# Designing a minibinder for a Ureaplasma PTS EIIB domain protein

The target is a PTS EIIB type-1 domain-containing protein from Ureaplasma.

Target sequence: MKNWKIILLYIVTFSIAYWVMRKKAKQQAQIKNDNLIVSKKLPFSVDNFYAAVGSIFNIKETTSTLNTLKITLNDPSLFNQDQVIGLGAKGVMKNNSTFSIVFGDFATTLKDVINQDLANQNN

Starting minibinder: SPDEFANILQFLMQLAASGYDDKEEVYETLKDMFGLTKNSEIYDGLKEAVEELAKIAEKVTDEELKKFVNNLYNLVKGIVDLVEKEQ

The predicted pose of the binder on its target:
């Protein structure tokens, strides 16, 4: 039983090493923020974020730190980690219905845009 | 639990692969989401990971993989040190 932590470490380390090596083959085919006037400093349309988490209706609440967006979803199974990473997330962590997403310096701007959109939805 | 530890390791590995190194923000995130303390199973697992990553780093010859392992080691050790300093 106590060896499961070490076994998990090796399994995850080998998986990530394989993934890092595949990433050297590189695809930076980046979808950039096309034209959403409301999105000032986001590298993507916020609608792409809503698609990655299901919809804006799936977002219960969101907060942020300097670099990290914390988001709670009504249905966490709709969270698409690959899409969130594709939007520029440097790391994603889940606990139950809550996700911490390290985006970097636009995390606060994204939180503000989401909260504004949520406020508009509730009207 | 094993699922929580696996999720934390995957998160730390993503950050290491990205070169993200703000250890204090990561530590605060782990405290907020999982209640990381000296008495937690997660802390025990992270301490074990530090030792295993050091061994792996000595054995890896590929320079890119060695850089990744060293980045992960520094991140995990930084978190362990912050737990010990603040608690």
């Amino acid at each position: 039983m106590k060896n499961w932590k070490i076994i998990l470490l090796y399994i995850v380390t080998f998986s990530i090493a394989y993934w890092v090596m595949r990433k050297k083959a590189k695809q930076q085919a980046q979808i950039k923020n096309d034209n959403l006037i409301v999105s000032k400093k986001l590298p993507f349309s916020v609608d792409n974020f809503y698609a990655a988490v299901g919809s804006i209706f799936n977002i219960k609440e969101t907060t942020s730190t300097l670099n990290t967006l914390k988001i709670t979803l009504n249905d966490p199974s709709l969270f698409n980690q690959d899409q969130v990473i594709g939007l520029g997330a440097k790391g994603v962590m889940k606990n139950n219905s809550t996700f911490s997403i390290v985006f970097g310096d636009f995390a606060t701007t994204l939180k503000d845009v989401i909260n504004q959109d949520l406020a508009n939805q509730n009207n | 639990s094993p699922d929580e530890f696996a999720n934390i390791l995957q998160f730390l590995m993503q950050l290491a692969a990205s070169g993200y190194d703000d250890k204090e923000e990561v530590y605060e995130t782990l405290k907020d989401m999982f209640g990381l303390t000296k008495n937690s199973e997660i802390y025990d697992g992270l301490k074990e990971a530090v030792e295993e990553l050091a061994k792996i780093a000595e054995k890896v010859t590929d320079e890119e993989l060695k850089k990744f392992v060293n980045n992960l080691y520094n991140l995990v050790k930084g978190i362990v040190d912050l737990v010990e300093k603040e608690q």

Every structure and outcome here comes from prediction, and no binding was measured.

## Helix 1 and its neighbours

Trial 1, F5->W/M13->E/E25->P, underperforms the starting design in silico. Binder W5 and E13 gain hydrogen bonds to the target's K5 backbone and T13, respectively. Proline, however, cannot make the bonds that binder E25 formed with target T65, N67 and T68. That loss may matter in this pose, though the mutations can't be judged separately.

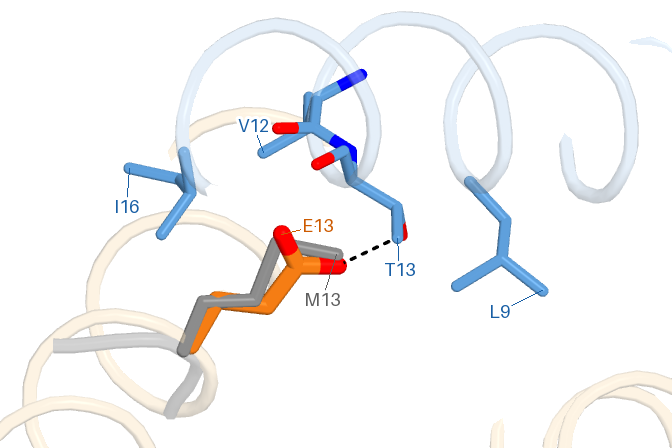
Binder M13->E beside target L9, V12, T13 and I16, with the old side chain gray, the new one orange and target residues blue. The close-ups each come from a single predicted structure, whose polar contacts are dashed; the text counts only contacts that most of the models share.

Trial 2 tries F11->W/D44->F/E52->K and is predicted to be deleterious. Binder F11 lay across target G91, V92, M93 and V102, whereas the larger tryptophan misses V102, perhaps fitting this surface less well. The binder also shifts, its K52 lacks the glutamate's hydrogen bond to target Y10, and its F44 finds no stable partner.

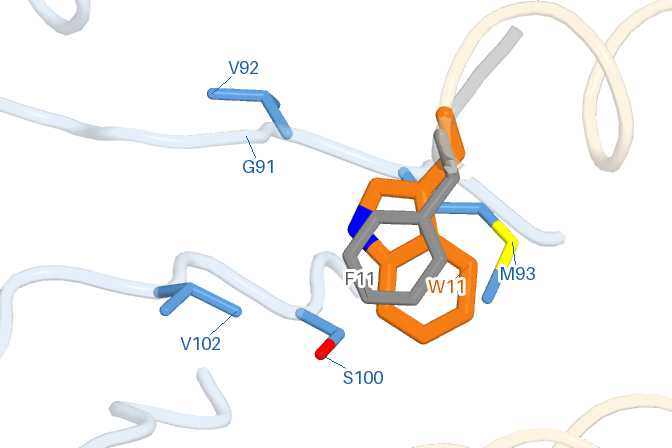
Binder F11->W with target G91, V92, M93, S100 and V102.

## Helices 2 and 3

In trial 3, F34->M/E48->G/D81->E outperforms the start in silico and becomes the current lead. Binder M34 rests on target M93 and N95, just as the phenylalanine did, while binder G48 and E81 make no lasting contact. The contacts offer no clear reason for the gain.

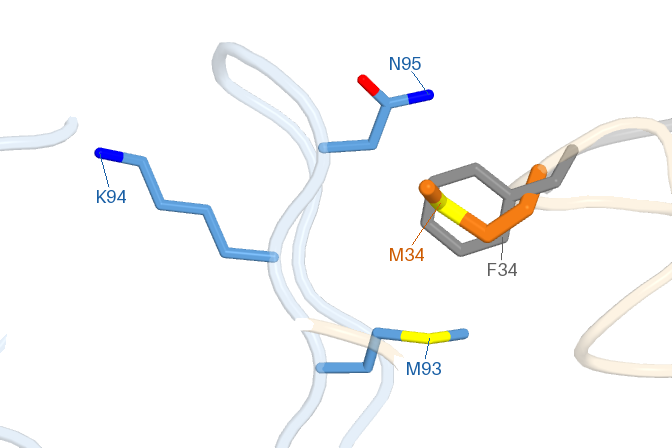
Binder F34->M next to target M93, K94 and N95.

S18->D/E52->D/I56->L, trial 4, is predicted to be neutral, so the current lead stays. Binder D18 trades a hydrogen bond to the target's K90 backbone for salt bridges with R22 and K90. In the shifted pose, binder positions 52 and 56 both let go of target Y10. Gains and losses may cancel.

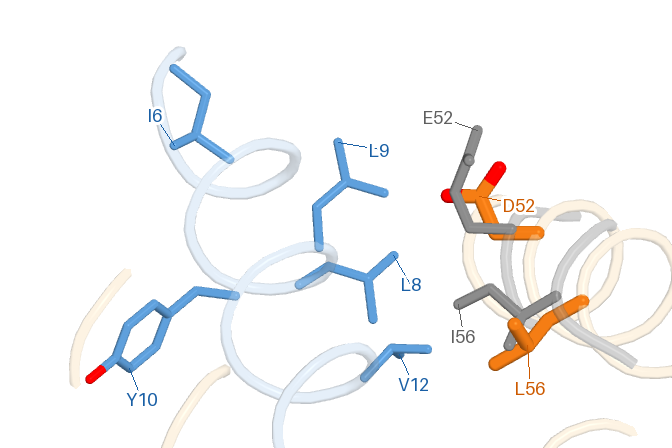
Binder E52->D/I56->L near target I6, L8, L9, Y10 and V12.

Trial 5, E25->D/M33->Y, underperforms by a wide margin in silico. Binder M33 reached across target M93, N95, T98, F99 and S100, but tyrosine keeps only M93 and N95 and loses the backbone hydrogen bond to N95. The shorter binder D25 bonds only to target T68, and binder M34 loses its contacts as the pose moves. A rigid ring may be unable to follow the sheet as methionine does.

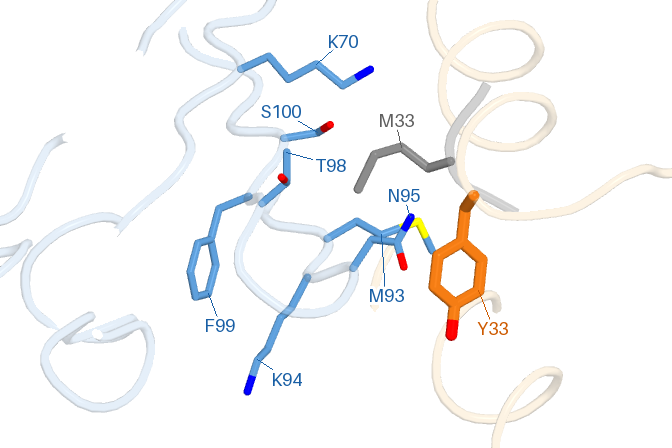
Binder M33->Y against target M93, N95 and T98 to S100.

Trial 6 brings M33->N/I42->M/E52->K, and the predicted effect is deleterious. Binder N33 retains the backbone bond to target N95 and adds a hydrogen bond to K70, but gives up methionine's packing. The pose shifts, binder D32 loses its salt bridge to target K70, and neither M42 nor K52 engages the target. Polar bonds seem a poor substitute for nonpolar coverage here.

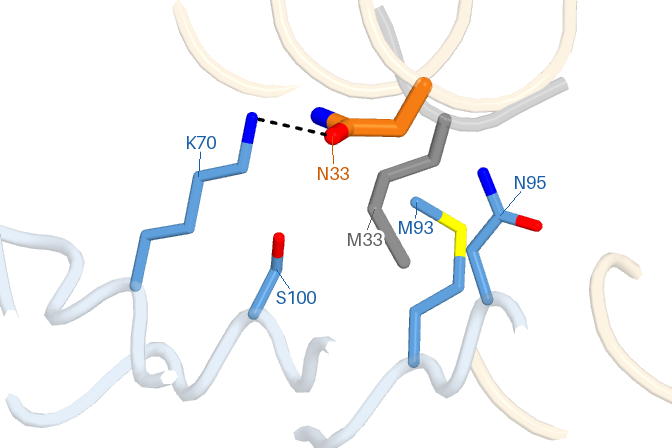
Binder M33->N with target K70, M93, N95 and S100, the old binder superimposed on the new pose.

With E41->A/A49->V/E52->L, trial 7 performs on a par with the current lead in silico and is not kept. Hydrogen bonds to target K5 and Y10 disappear, while binder V49 and L52 settle against target I11 and L8. Those bonds may be dispensable, or the new hydrophobic contacts may compensate.

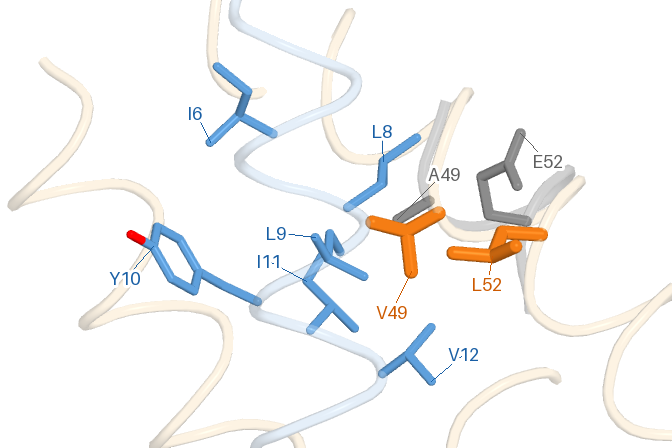
Binder A49->V/E52->L along target I6 and L8 to V12.

Trial 8, T29->I/G45->F, is predicted to be beneficial and becomes the current lead. Binder T29 only grazed the sheet, but isoleucine packs against target T68 and M93, and binder F45 meets target W4 and L8. As the pose adjusts, binder I8 also reaches target M93, though Y20 and E25 lose hydrogen bonds to the target's N67 side chain and backbone, respectively. Extra nonpolar burial at either site could explain the gain.

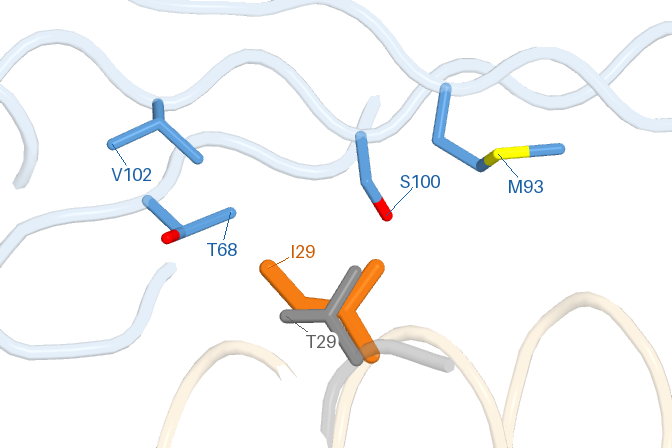
Binder T29->I with target T68, M93, S100 and V102.

In trial 9, D3->E/E25->D/E28->L/A49->L outperforms the current lead in silico and replaces it. None of the new side chains holds the target steadily. Binder D25 even gives up the hydrogen bonds to target T65, N67 and T68, so these are apparently not essential in this pose. Binder Y20 regains its bond to target N67, but the contacts leave the improvement largely unexplained.

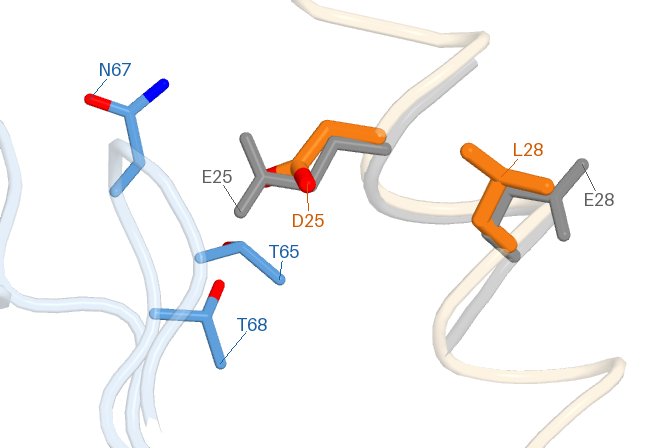
Binder E25->D/E28->L near target T65, N67 and T68.

## The target's sheet and the helix beside it

Trial 10, F11->I/L15->Y/F68->L, is predicted to be strongly deleterious, and no reliable binding pose emerges. In the current lead, binder F11 and L15 together cover target K90 to M93 and V102, while binder F68 leans on target W19. Reshaping all these hydrophobic contacts at once probably spoils the fit.

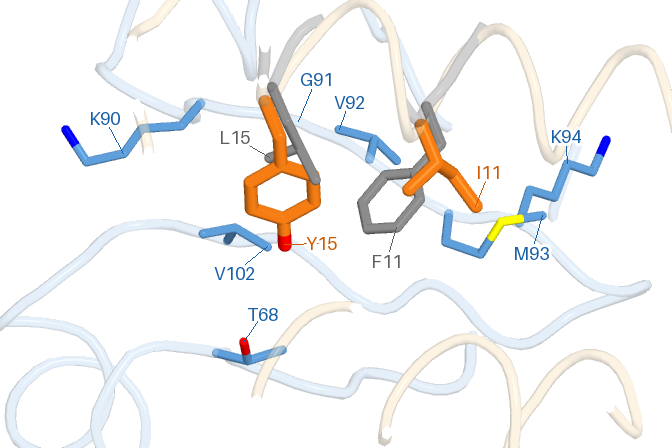
Binder F11->I/L15->Y with target K90 to K94 and V102, the variant superimposed on the earlier design's pose.

L9->F/F11->H/I29->T/L49->I underperforms in silico in trial 11. Binder F9 spreads over target Y10, I11 and F14, and binder H11 hydrogen-bonds to the target's V92 backbone. Yet histidine misses V102, and in the shifted pose binder T29 and I8 no longer pack against target M93. The added contacts apparently don't make up for thinner packing on the sheet.

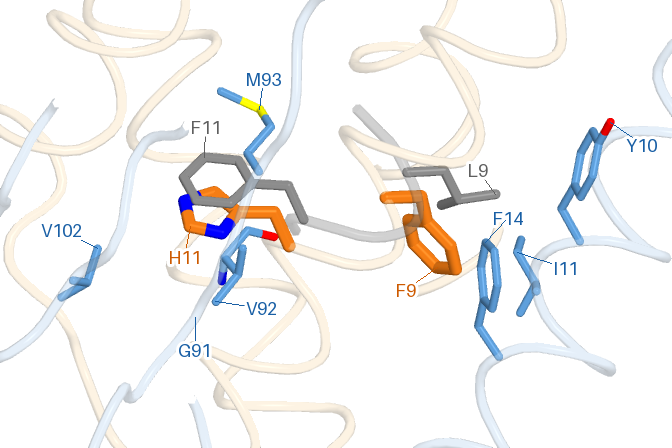
Binder L9->F/F11->H with target Y10, I11, F14, G91 to M93 and V102.

For trial 12, D22->T/M33->R/I56->Y, the prediction is strongly deleterious, with no trustworthy pose. Binder D22 and I56 had little or no contact, whereas M33 was nestled among target M93 to N95 and T98 to S100. Arginine is the likeliest cause, since it would put a positive charge near target K70, but it is not tested alone.

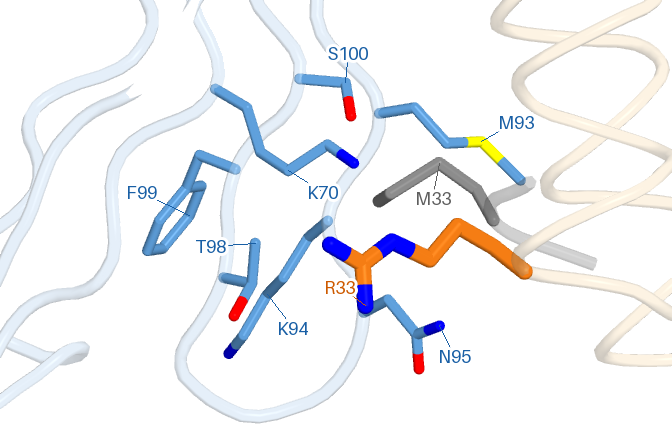
Binder M33->R with target K70, M93 to N95 and T98 to S100.

Trial 13, Q10->E/I29->D/M34->Y, underperforms the current lead in silico. Binder E10, D29 and Y34 add hydrogen bonds to target Q81, S100 and the K94 backbone, respectively. Meanwhile, packing is lost at target T68, at G91 and between binder I8 and target M93. Stripping water from an aspartate beside M93 may cost more than its new bond returns.

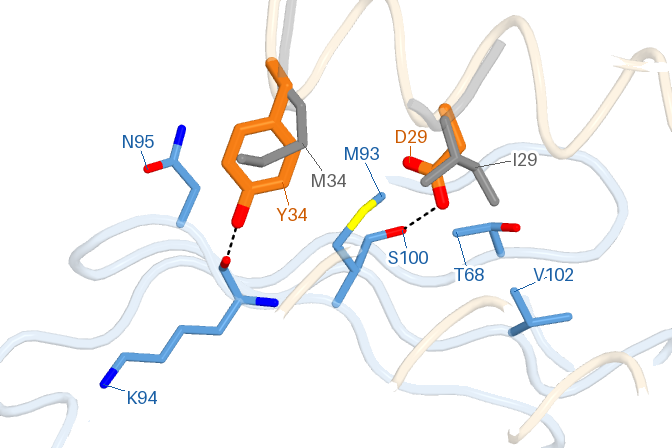
Binder I29->D/M34->Y with target T68, M93 to N95, S100 and V102.

In trial 14, M13->L/S18->Q/Y20->N is predicted to be highly deleterious. The small binder N20 scarcely reaches target K90 and V102, which tyrosine covered, and lacks its bond to N67. Binder Q18 bonds to target K26 instead of the K90 backbone, and binder L15 loses its own backbone bond to K90. Binder L13 gains contact with target S15, but the loosened hold around K90 probably dominates.

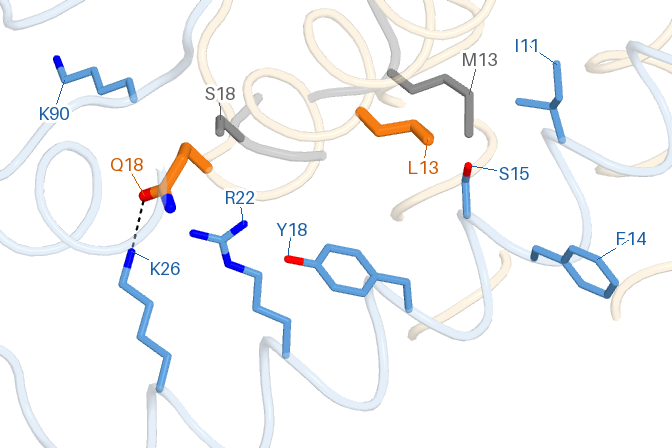
Binder M13->L/S18->Q near target S15, R22, K26 and K90.

Trial 15, L9->K/F11->L/A17->I, markedly underperforms in silico. Binder L11 stays on target G91 to M93 but falls short of V102, and the charged binder K9 abandons target I11. The pose shifts, with binder I17 meeting target V20 and M21 where alanine met W19. Both the sheet and helix contacts may suffer.

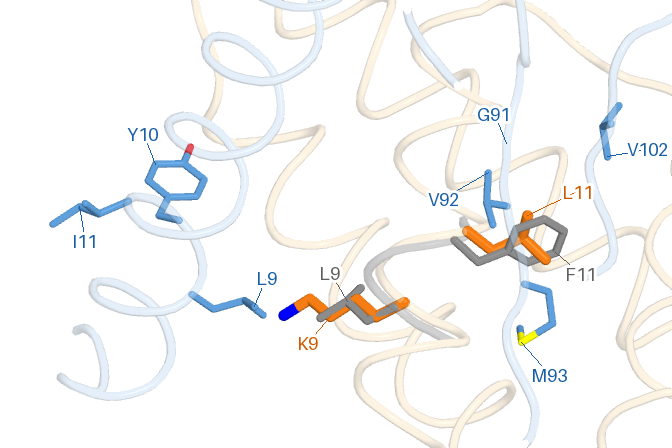
Binder L9->K/F11->L with target L9 to I11, G91 to M93 and V102.

Trial 16 pairs F11->W/L49->I and is predicted to be strongly deleterious. Binder position 49 makes no steady contact either way, which points to the tryptophan without proving it responsible. Binder W11 again misses target V102, while L15 loses target K90's backbone and G91, and I29 loses M93. The larger ring seems to unsettle its neighbours.

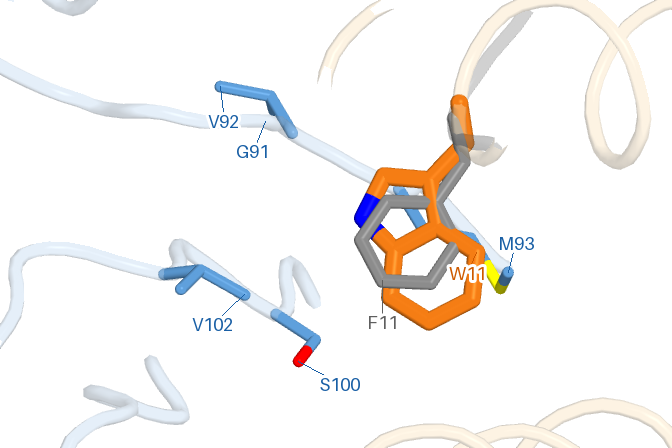
Binder F11->W against target G91 to M93, S100 and V102.

## What this target wants

The best design comes from trial 9 and far outperforms the start in silico, with a confidently predicted interface. It carries D3->E/E25->D/E28->L/T29->I/F34->M/G45->F/E48->G/A49->L/D81->E.

Final minibinder: SPEEFANILQFLMQLAASGYDDKEDVYLILKDMMGLTKNSEIYDFLKGLVEELAKIAEKVTDEELKKFVNNLYNLVKGIVELVEKEQ

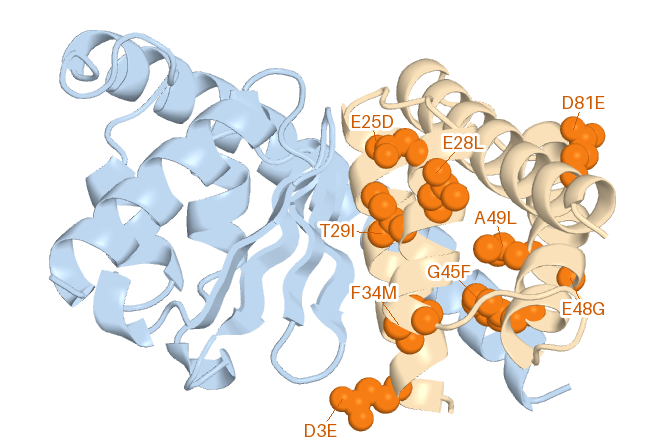
The final complex, with the target pale blue, the binder pale orange and side chains that differ from the start as orange spheres.

The predictions favor hydrophobic coverage of the target's sheet around M93 and V102. On the binder, that means phenylalanine at 11, flexible methionine at 33 and a nonpolar side chain such as isoleucine at 29, supported by I8, L15, Y20 and M34. Every variant that replaces F11 or M33 underperforms, although always alongside other mutations.

Polar contacts frame this patch in the model: binder Q14 bonds to the target's V92 backbone, L15 and S18 to the K90 backbone, Y20 to N67, and D32 pairs with K70. Binder L9, A17, L65 and F68 provide nonpolar cover for the target helix at I11, I16 and W19, while helix 3 appears more forgiving.

The predictions argue against resizing the ring at binder position 11, shrinking Y20, putting polar or charged side chains at 29 or 33, and trading packing on the sheet for extra hydrogen bonds.